# Tuning a minibinder against a Synechococcales terminase

A single cysteine sits among the leucines, valines and methionines of this largely helical site, with glutamates and arginines nearby. The target is a terminase from Synechococcales, possibly just one domain of it.

Target sequence: MNSFPQLPGEPADAFEQLLLHRDFGPSRQFSQTSDVVGCSESTLRRRADQWNWVERLADYDSGMLQQASEARTKEDLERYKHQLETFRQEQLARARFVGDRAEELLAMVERSVRHHLEAGTVLQGRELPSVMAAACKALEGAMNIEATALGVAGLLEDLSN

Starting minibinder sequence: DEEFDEAERVLRESPKGNEDALAFVRMLRRYYRRLRSNPAPPYGPRLARRIKPFLRRFIRLFR

Backbone model:
Amino acid sequence: MNSFPQLPGEPADAFEQLLLHRDFGPSRQFSQTSDVVGCSESTLRRRADQWNWVERLADYDSGMLQQASEARTKEDLERYKHQLETFRQEQLARARFVGDRAEELLAMVERSVRHHLEAGTVLQGRELPSVMAAACKALEGAMNIEATALGVAGLLEDLSN
Amino acid sequence: DEEFDEAERVLRESPKGNEDALAFVRMLRRYYRRLRSNPAPPYGPRLARRIKPFLRRFIRLFR
């Protein structure tokens, strides 16, 4: 809350005019307030001099800027946390997908070897070593992706403290 | 490591065994070791649980 107290001895109508003038924002002009309250600009300027409107409004404006800056900083942090969690979940889904594909490749190796051994044929060519290497590489890939997601979880925990 | 040692022994002694299967088991051992030494648990133990059952099924083909 950005306080804006009435001064000791300040007339209530003068303070009401100040609040209306304040609410026009930092680009406020006496002509705007004059149009709303029905007083001449000269009367408003005299009251501004008498009750130190300039300094009081400058302090208020500075406080409002500080509050807006703090709110923007919090909003930006929450957006960044959301982006990190989305990325973490995407990486875990990728790791599961790659790990499942690696298991399928291992199952293909087992089936191919079983088939050739049962048929009495010798395993020939370079196809089997290639599938075996692909399966192991996919397992390593899934491991690396999941480790990345775990690192992001740690960063999210640090940002929440 | 004990299971991988036994697997290599079975492959070397089996008339069905060959150099490709032996190389595969050695490669699989290397990846299993890396999964177990992963500094970000529980990832390593969970994925490693899939490798030993596969190894047992695979070696059974050569016994």

Every structure here is a computational estimate, as is every gain, loss or tie in binding; none is measured.

Initially, the binder's helix 2 lays Phe24, Met27 and Tyr31 against that cysteine, target Cys136. A loop leads into helix 3, which runs from target Glu146 to Leu117. Throughout, residues numbered up to 63 are the binder's, and higher numbers are the target's.

## Trial 1: aspartate 20 to leucine, phenylalanine 62 to alanine

With both substitutions in place, the binder is predicted to bind worse than the starting design, which remains the running best. Asp20 originally rests on target Pro129, and Phe62 on Val113 and Leu117. The variant cannot be placed reliably. Losing the ring may uncover a hydrophobic patch, but neither substitution is tested alone.

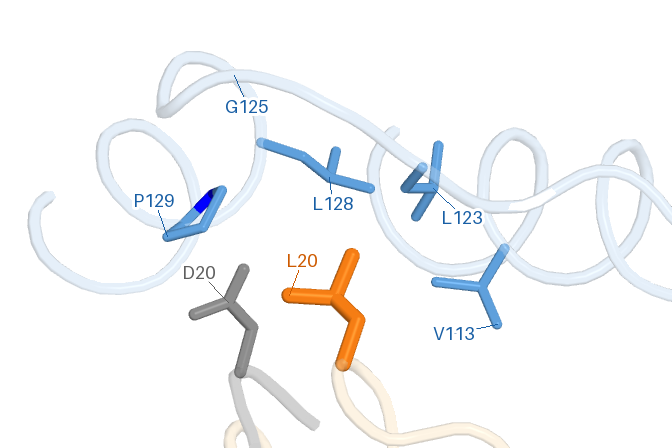
Aspartate 20 to leucine, with the old side chain gray, the new one orange and target residues, including Leu128 and Pro129, blue. In every panel, a dashed line is a polar contact in that particular model; a bond that most other predictions lack is treated as absent in the text.

## Trial 2: arginine 57 to proline

Next to the running best, this variant is expected to bind worse, and it is dropped. Arg57 forms a salt bridge with target Glu110, while the proline's contacts are uncertain. Proline lacks the backbone amide hydrogen that helices rely on, so it may distort helix 3.

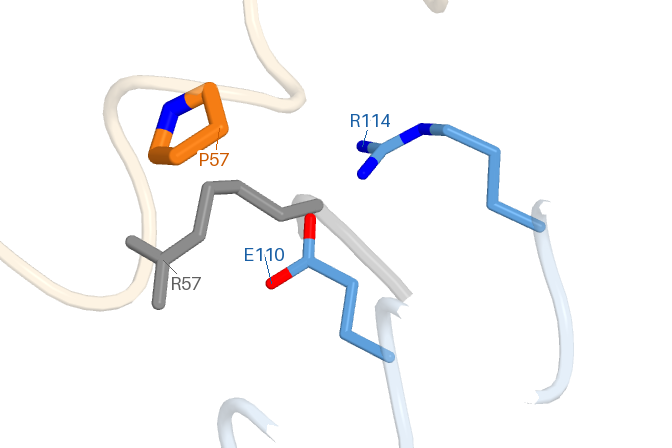
Arginine 57 to proline, overlaid on the earlier pose beside target Glu110 and Arg114.

## Trial 3: proline 41 to isoleucine, leucine 61 to lysine

After these substitutions, the binder shows a computed loss in affinity, and neither is kept. Pro41 only grazes target Leu150, whereas Leu61 lies against Val113 and Arg114. No dependable complex emerges. Lysine would bring positive charge beside that arginine, a plausible cost, though isoleucine may also contribute.

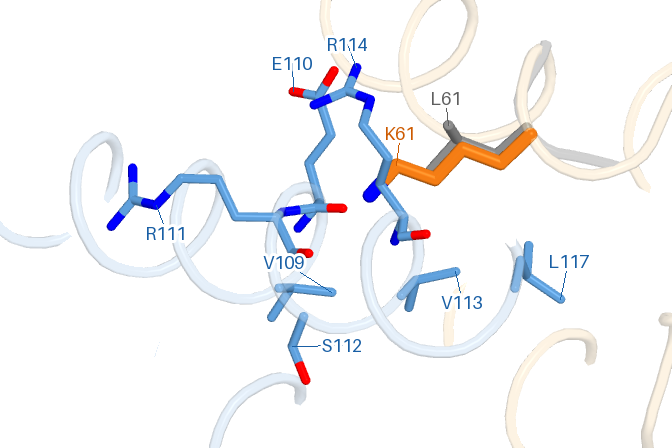
Leucine 61 to lysine, overlaid on the earlier pose near target Val113, Arg114 and Leu117.

## Trial 4: proline 41 to alanine

With alanine at 41, predicted binding is greatly enhanced, and this becomes the running best. Alanine itself merely brushes target Glu146 and Leu150, but its neighbours change partners. Binder Pro42 gains contact with Leu92 and Glu146, and Tyr43 shifts its packing from Glu146 to Ala95. Replacing a rigid proline with a small residue may let the loop settle better, apparently outweighing the loss of Arg34's salt bridge to target Glu140.

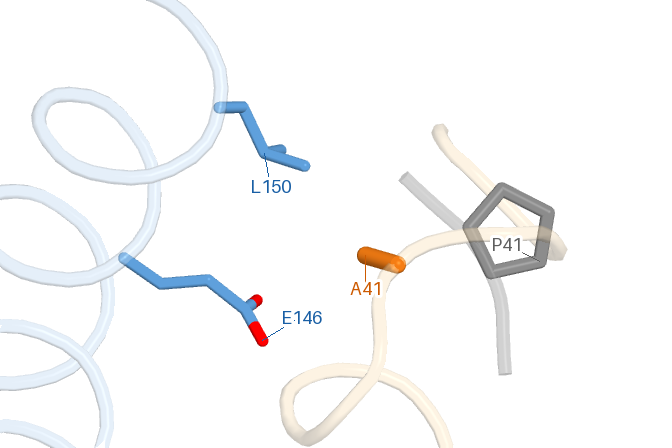
Proline 41 to alanine near target Glu146 and Leu150, with the old binder overlaid on the new pose.

## Trial 5: phenylalanine 62 to leucine

The leucine variant is predicted to bind far worse and is discarded. In the running best, Phe62 touches target Val113 and Leu123; with leucine, the binder has no convincing placement. Hydrophobicity alone seems insufficient here, and the patch probably needs the ring's reach and broad face.

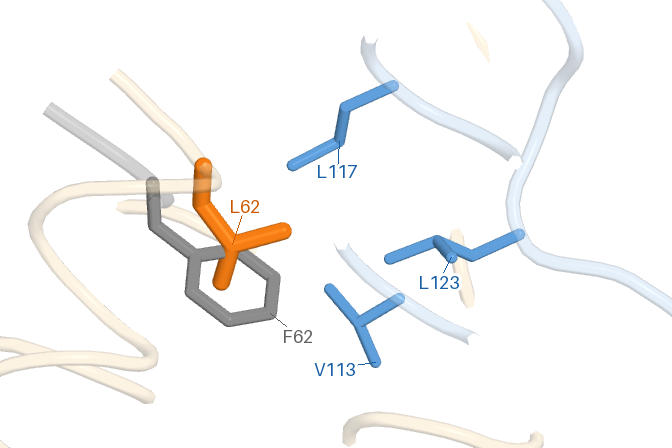
Phenylalanine 62 to leucine beside target Val113, Leu117 and Leu123.

## Trial 6: tyrosine 43 to isoleucine, phenylalanine 62 to asparagine

With this pair in place, the binder is expected to bind far worse, so the running best stands. Tyr43 lies across target Ala95, Arg96 and Gly99 and makes a backbone hydrogen bond to Glu146, while Phe62 covers Val113 and Leu123. The new contacts are unresolved, but removing both rings plausibly loosens both ends of the interface.

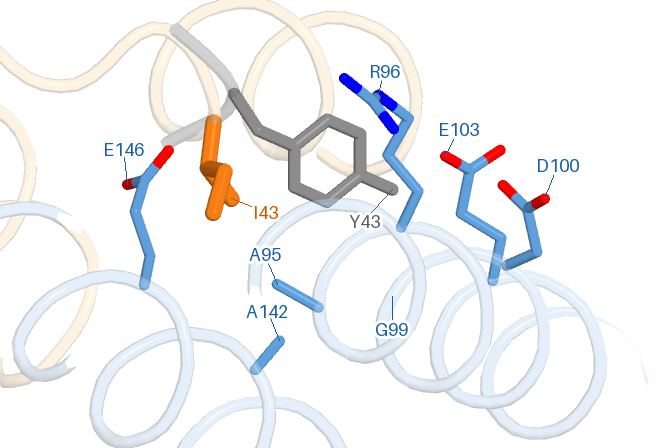
Tyrosine 43 to isoleucine, overlaid on the earlier pose near target Ala95, Arg96, Gly99 and Glu146.

## Trial 7: tyrosine 31 to isoleucine, glycine 44 to serine

Next to the running best, this variant is modelled to bind better, and both substitutions are carried forward. Ile31 keeps tyrosine's packing against target Cys136, Leu139 and Glu140, but gives up Met143 and a hydrogen bond to Glu140. Ser44 retains glycine's backbone hydrogen bond to target Glu146 and adds one through its hydroxyl, a good partner for a carboxylate. That bond could explain the gain, but the two effects cannot be separated.

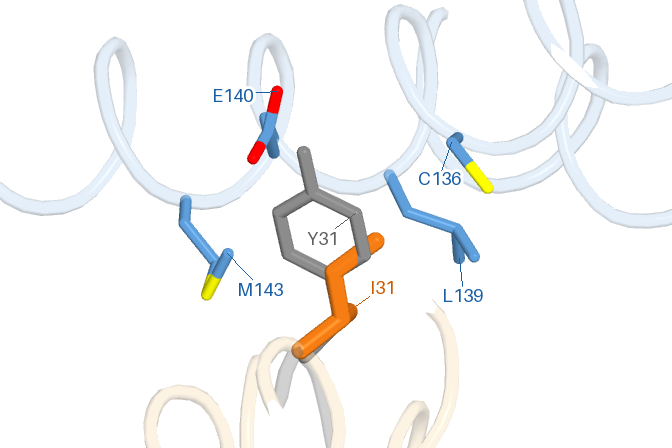
Tyrosine 31 to isoleucine against target Cys136, Leu139, Glu140 and Met143.

## Trial 8: proline 42 to histidine, serine 44 to tyrosine

After these substitutions, computed affinity falls, and both are dropped. His42 loses proline's hold on target Leu92 and Glu146, and Tyr44 only skims Glu146, without serine's hydrogen bonds. Binder Tyr43 leaves Ala95, Arg96 and Gly99 for Leu150. The bulkier residues appear to displace the loop, and a new salt bridge from Arg46 to target Asp100 does not make up for it.

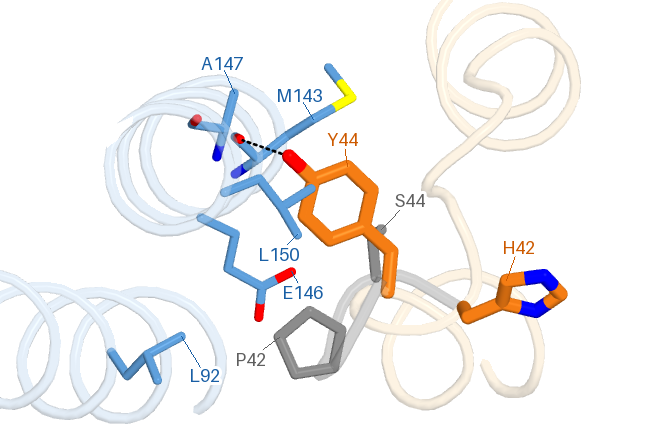
Serine 44 to tyrosine and proline 42 to histidine near target Leu92, Glu146 and Leu150.

## Trial 9: aspartate 20 to valine, arginine 50 to asparagine

With both applied, predicted binding is roughly maintained, leaving the running best unchanged. Position 20 moves from target Pro129 to Met132. Asn50 replaces arginine's salt bridge to Glu103 with a hydrogen bond, and binder Tyr43 gains one to Asp100. A neutral polar partner may therefore suffice for Glu103.

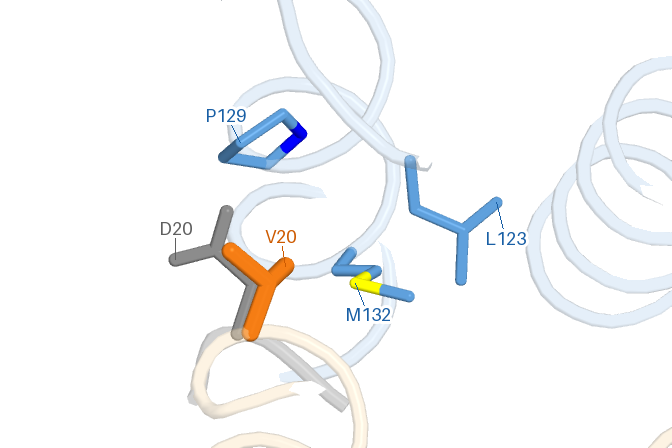
Aspartate 20 to valine near target Leu123, Pro129 and Met132.

## Trial 10: aspartate 20 to methionine, methionine 27 to valine

This variant is expected to bind about as well and is not adopted. Met20 reaches beyond target Pro129 to Leu123, Leu128 and Met132, and Val27 still meets Cys136, but binder Phe24 loses Leu106. The gains and losses may cancel, or the extra packing may be worth little.

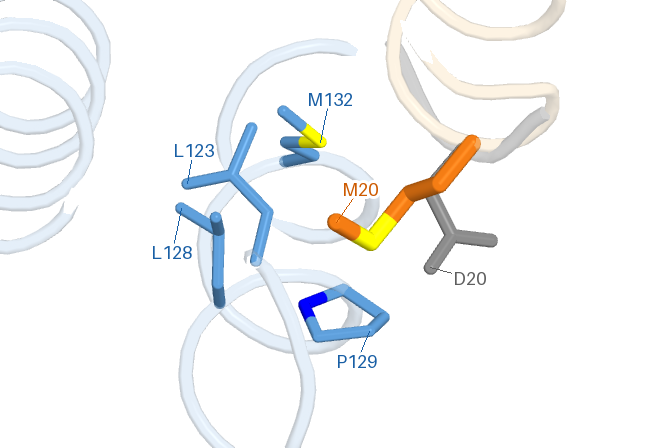
Aspartate 20 to methionine among target Leu123, Leu128, Pro129 and Met132.

## Trial 11: alanine 41 to isoleucine, tyrosine 43 to aspartate

With these in place, the binder is predicted to bind worse, and neither is retained. Position 41 stays marginal, while Asp43 keeps none of tyrosine's steady contacts. Pro42 loses target Leu92, and Ser44 its hydrogen bonds to Glu146, although Arg46 gains salt bridges to Asp100 and Glu103. A short carboxylate probably suits this acidic neighbourhood poorly, and isoleucine may also constrain the loop.

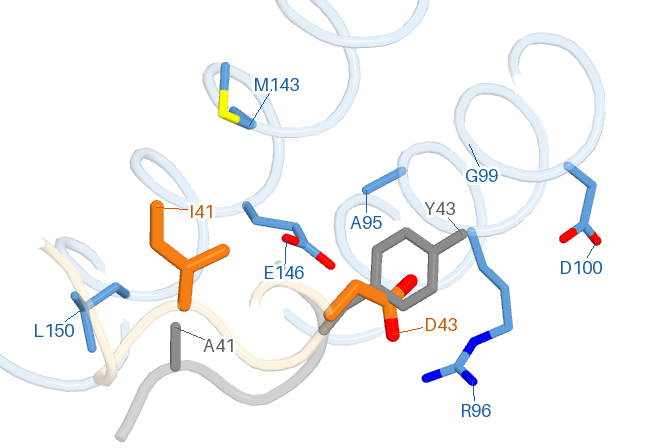
Tyrosine 43 to aspartate and alanine 41 to isoleucine near target Ala95, Arg96, Asp100 and Glu146.

## Trial 12: arginine 34 to leucine, leucine 61 to arginine

Next to the running best, this variant is computed to bind far worse and is set aside. Beforehand, Arg34 again pairs with target Glu140 and touches Met143, while Leu61 rests on Val113 and Arg114. The variant's position is uncertain. Removing a salt bridge and placing positive charge beside Arg114 could both hurt.

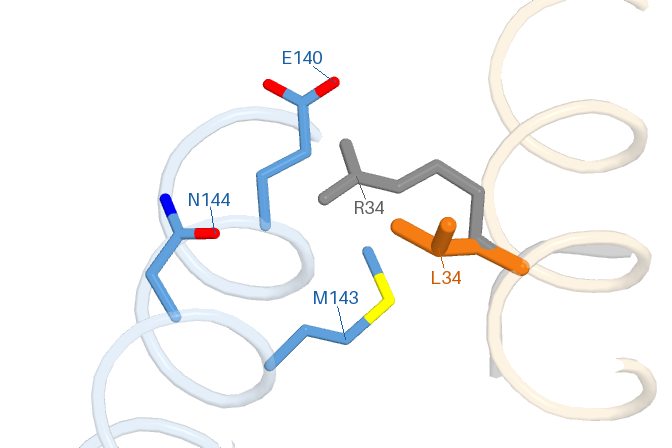
Arginine 34 to leucine, overlaid on the earlier pose beside target Glu140, Met143 and Asn144.

## Trial 13: tyrosine 43 to phenylalanine, arginine 57 to isoleucine

After these substitutions, predicted affinity is about level with the running best, which stays. Phe43 keeps target Ala95, Arg96 and the backbone bond to Glu146, suggesting that the ring matters more than the hydroxyl. Ile57 gives up the salt bridge but lies against Glu110 and Arg114. Elsewhere, Arg50 pairs with target Glu110 and Asp20 with Arg126, Lys16 trades Leu117 for Val122, and Phe24 loses Leu106 and Val109. Tolerance of isoleucine supports a backbone explanation for trial 2.

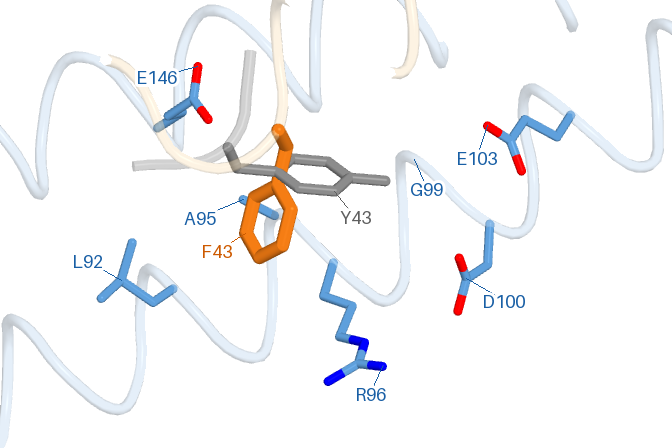
Tyrosine 43 to phenylalanine near target Leu92, Ala95, Arg96 and Glu146.

## Trial 14: lysine 16 to glutamine

With glutamine at 16, modelled binding is essentially maintained, and lysine stays. Both side chains lean on target Leu117, so the contact probably depends on their carbon stems rather than on charge.

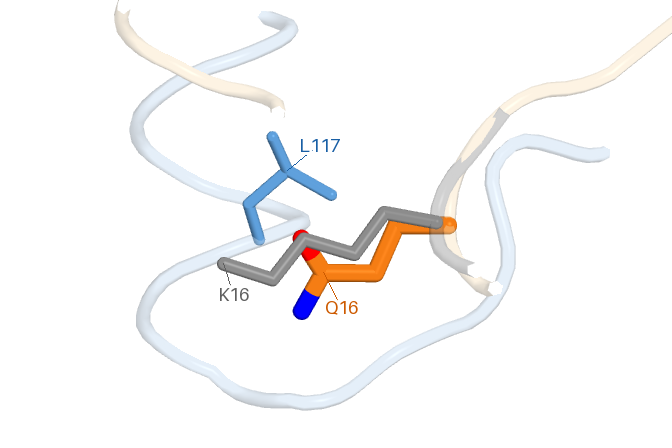
Lysine 16 to glutamine beside target Leu117.

## Trial 15: phenylalanine 54 to leucine, phenylalanine 58 to aspartate

This variant is predicted to bind far worse and is rejected. Phe54 covers target Leu106, and Phe58 sits among Val109, Val113 and Met132. No trustworthy arrangement is found for their replacements. Burying aspartate among nonpolar residues is likely costly, and the smaller leucine may add to the loss.

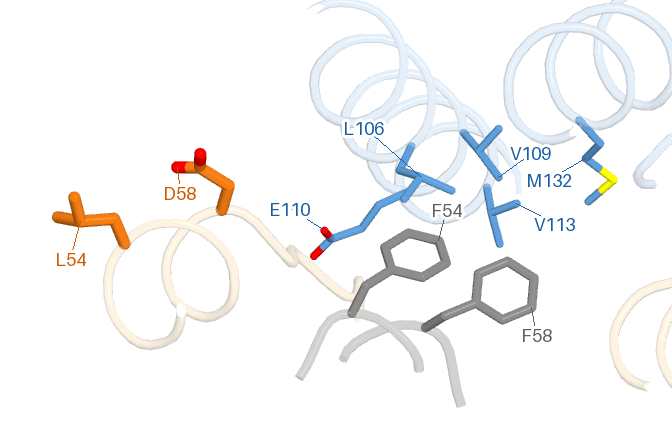
Phenylalanine 58 to aspartate and phenylalanine 54 to leucine, overlaid on the earlier pose near target Leu106, Val109, Val113 and Met132.

## Trial 16: methionine 27 to serine, leucine 61 to methionine

With both in place, the binder is expected to bind about the same, and the running best holds. Ser27 retains little of methionine's contact with target Cys136. Met61 preserves leucine's packing against Val113 and Arg114 and adds Glu110, consistent with a preference for uncharged, hydrophobic residues there.

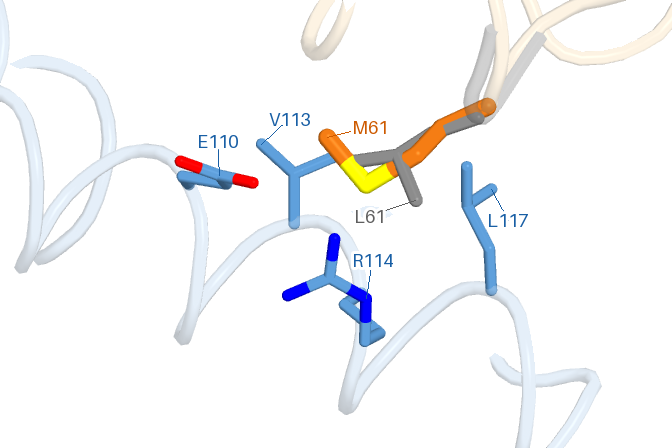
Leucine 61 to methionine beside target Glu110, Val113 and Arg114.

## The overall best design

The best design comes from trial 7 and combines proline 41 to alanine, tyrosine 31 to isoleucine and glycine 44 to serine. It is predicted to bind far better than the start, with a confidently modelled interface.

Final sequence: DEEFDEAERVLRESPKGNEDALAFVRMLRRIYRRLRSNPAAPYSPRLARRIKPFLRRFIRLFR

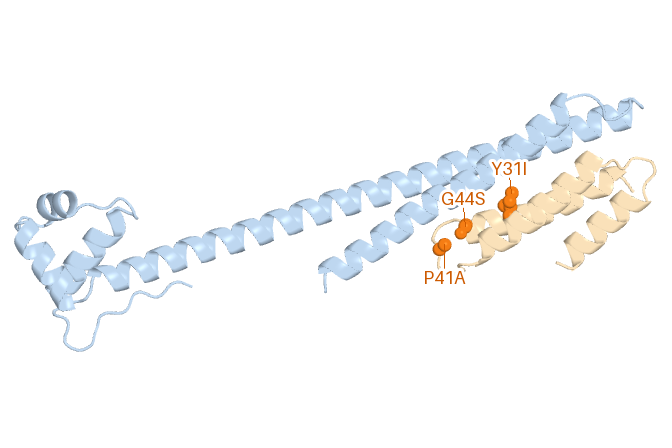
The final complex, with the target pale blue, the binder pale orange and the substituted side chains as orange spheres.

## What this target wants from a binder

The predictions favor a hydrophobic face on helix 3: phenylalanines at 54, 58 and 62, with leucine or methionine at 61, covering the target from Leu106 to Leu123. On helix 2, Phe24 (never varied) and Ile31 cover target Cys136, and Arg34 pairs with Glu140. Around the loop, they favor alanine at 41, proline at 42, an aromatic ring at 43 against target Ala95 and Arg96, and a small hydrogen-bond donor at 44 for Glu146.

Binder positions 16, 20, 27, 50 and 57 appear more forgiving. The predictions argue against shrinking Phe62 or putting proline at 57 and, less directly because the substitutions came in pairs, against negative charge at 43 or 58, positive charge at 61 and bulk at 42 or 44.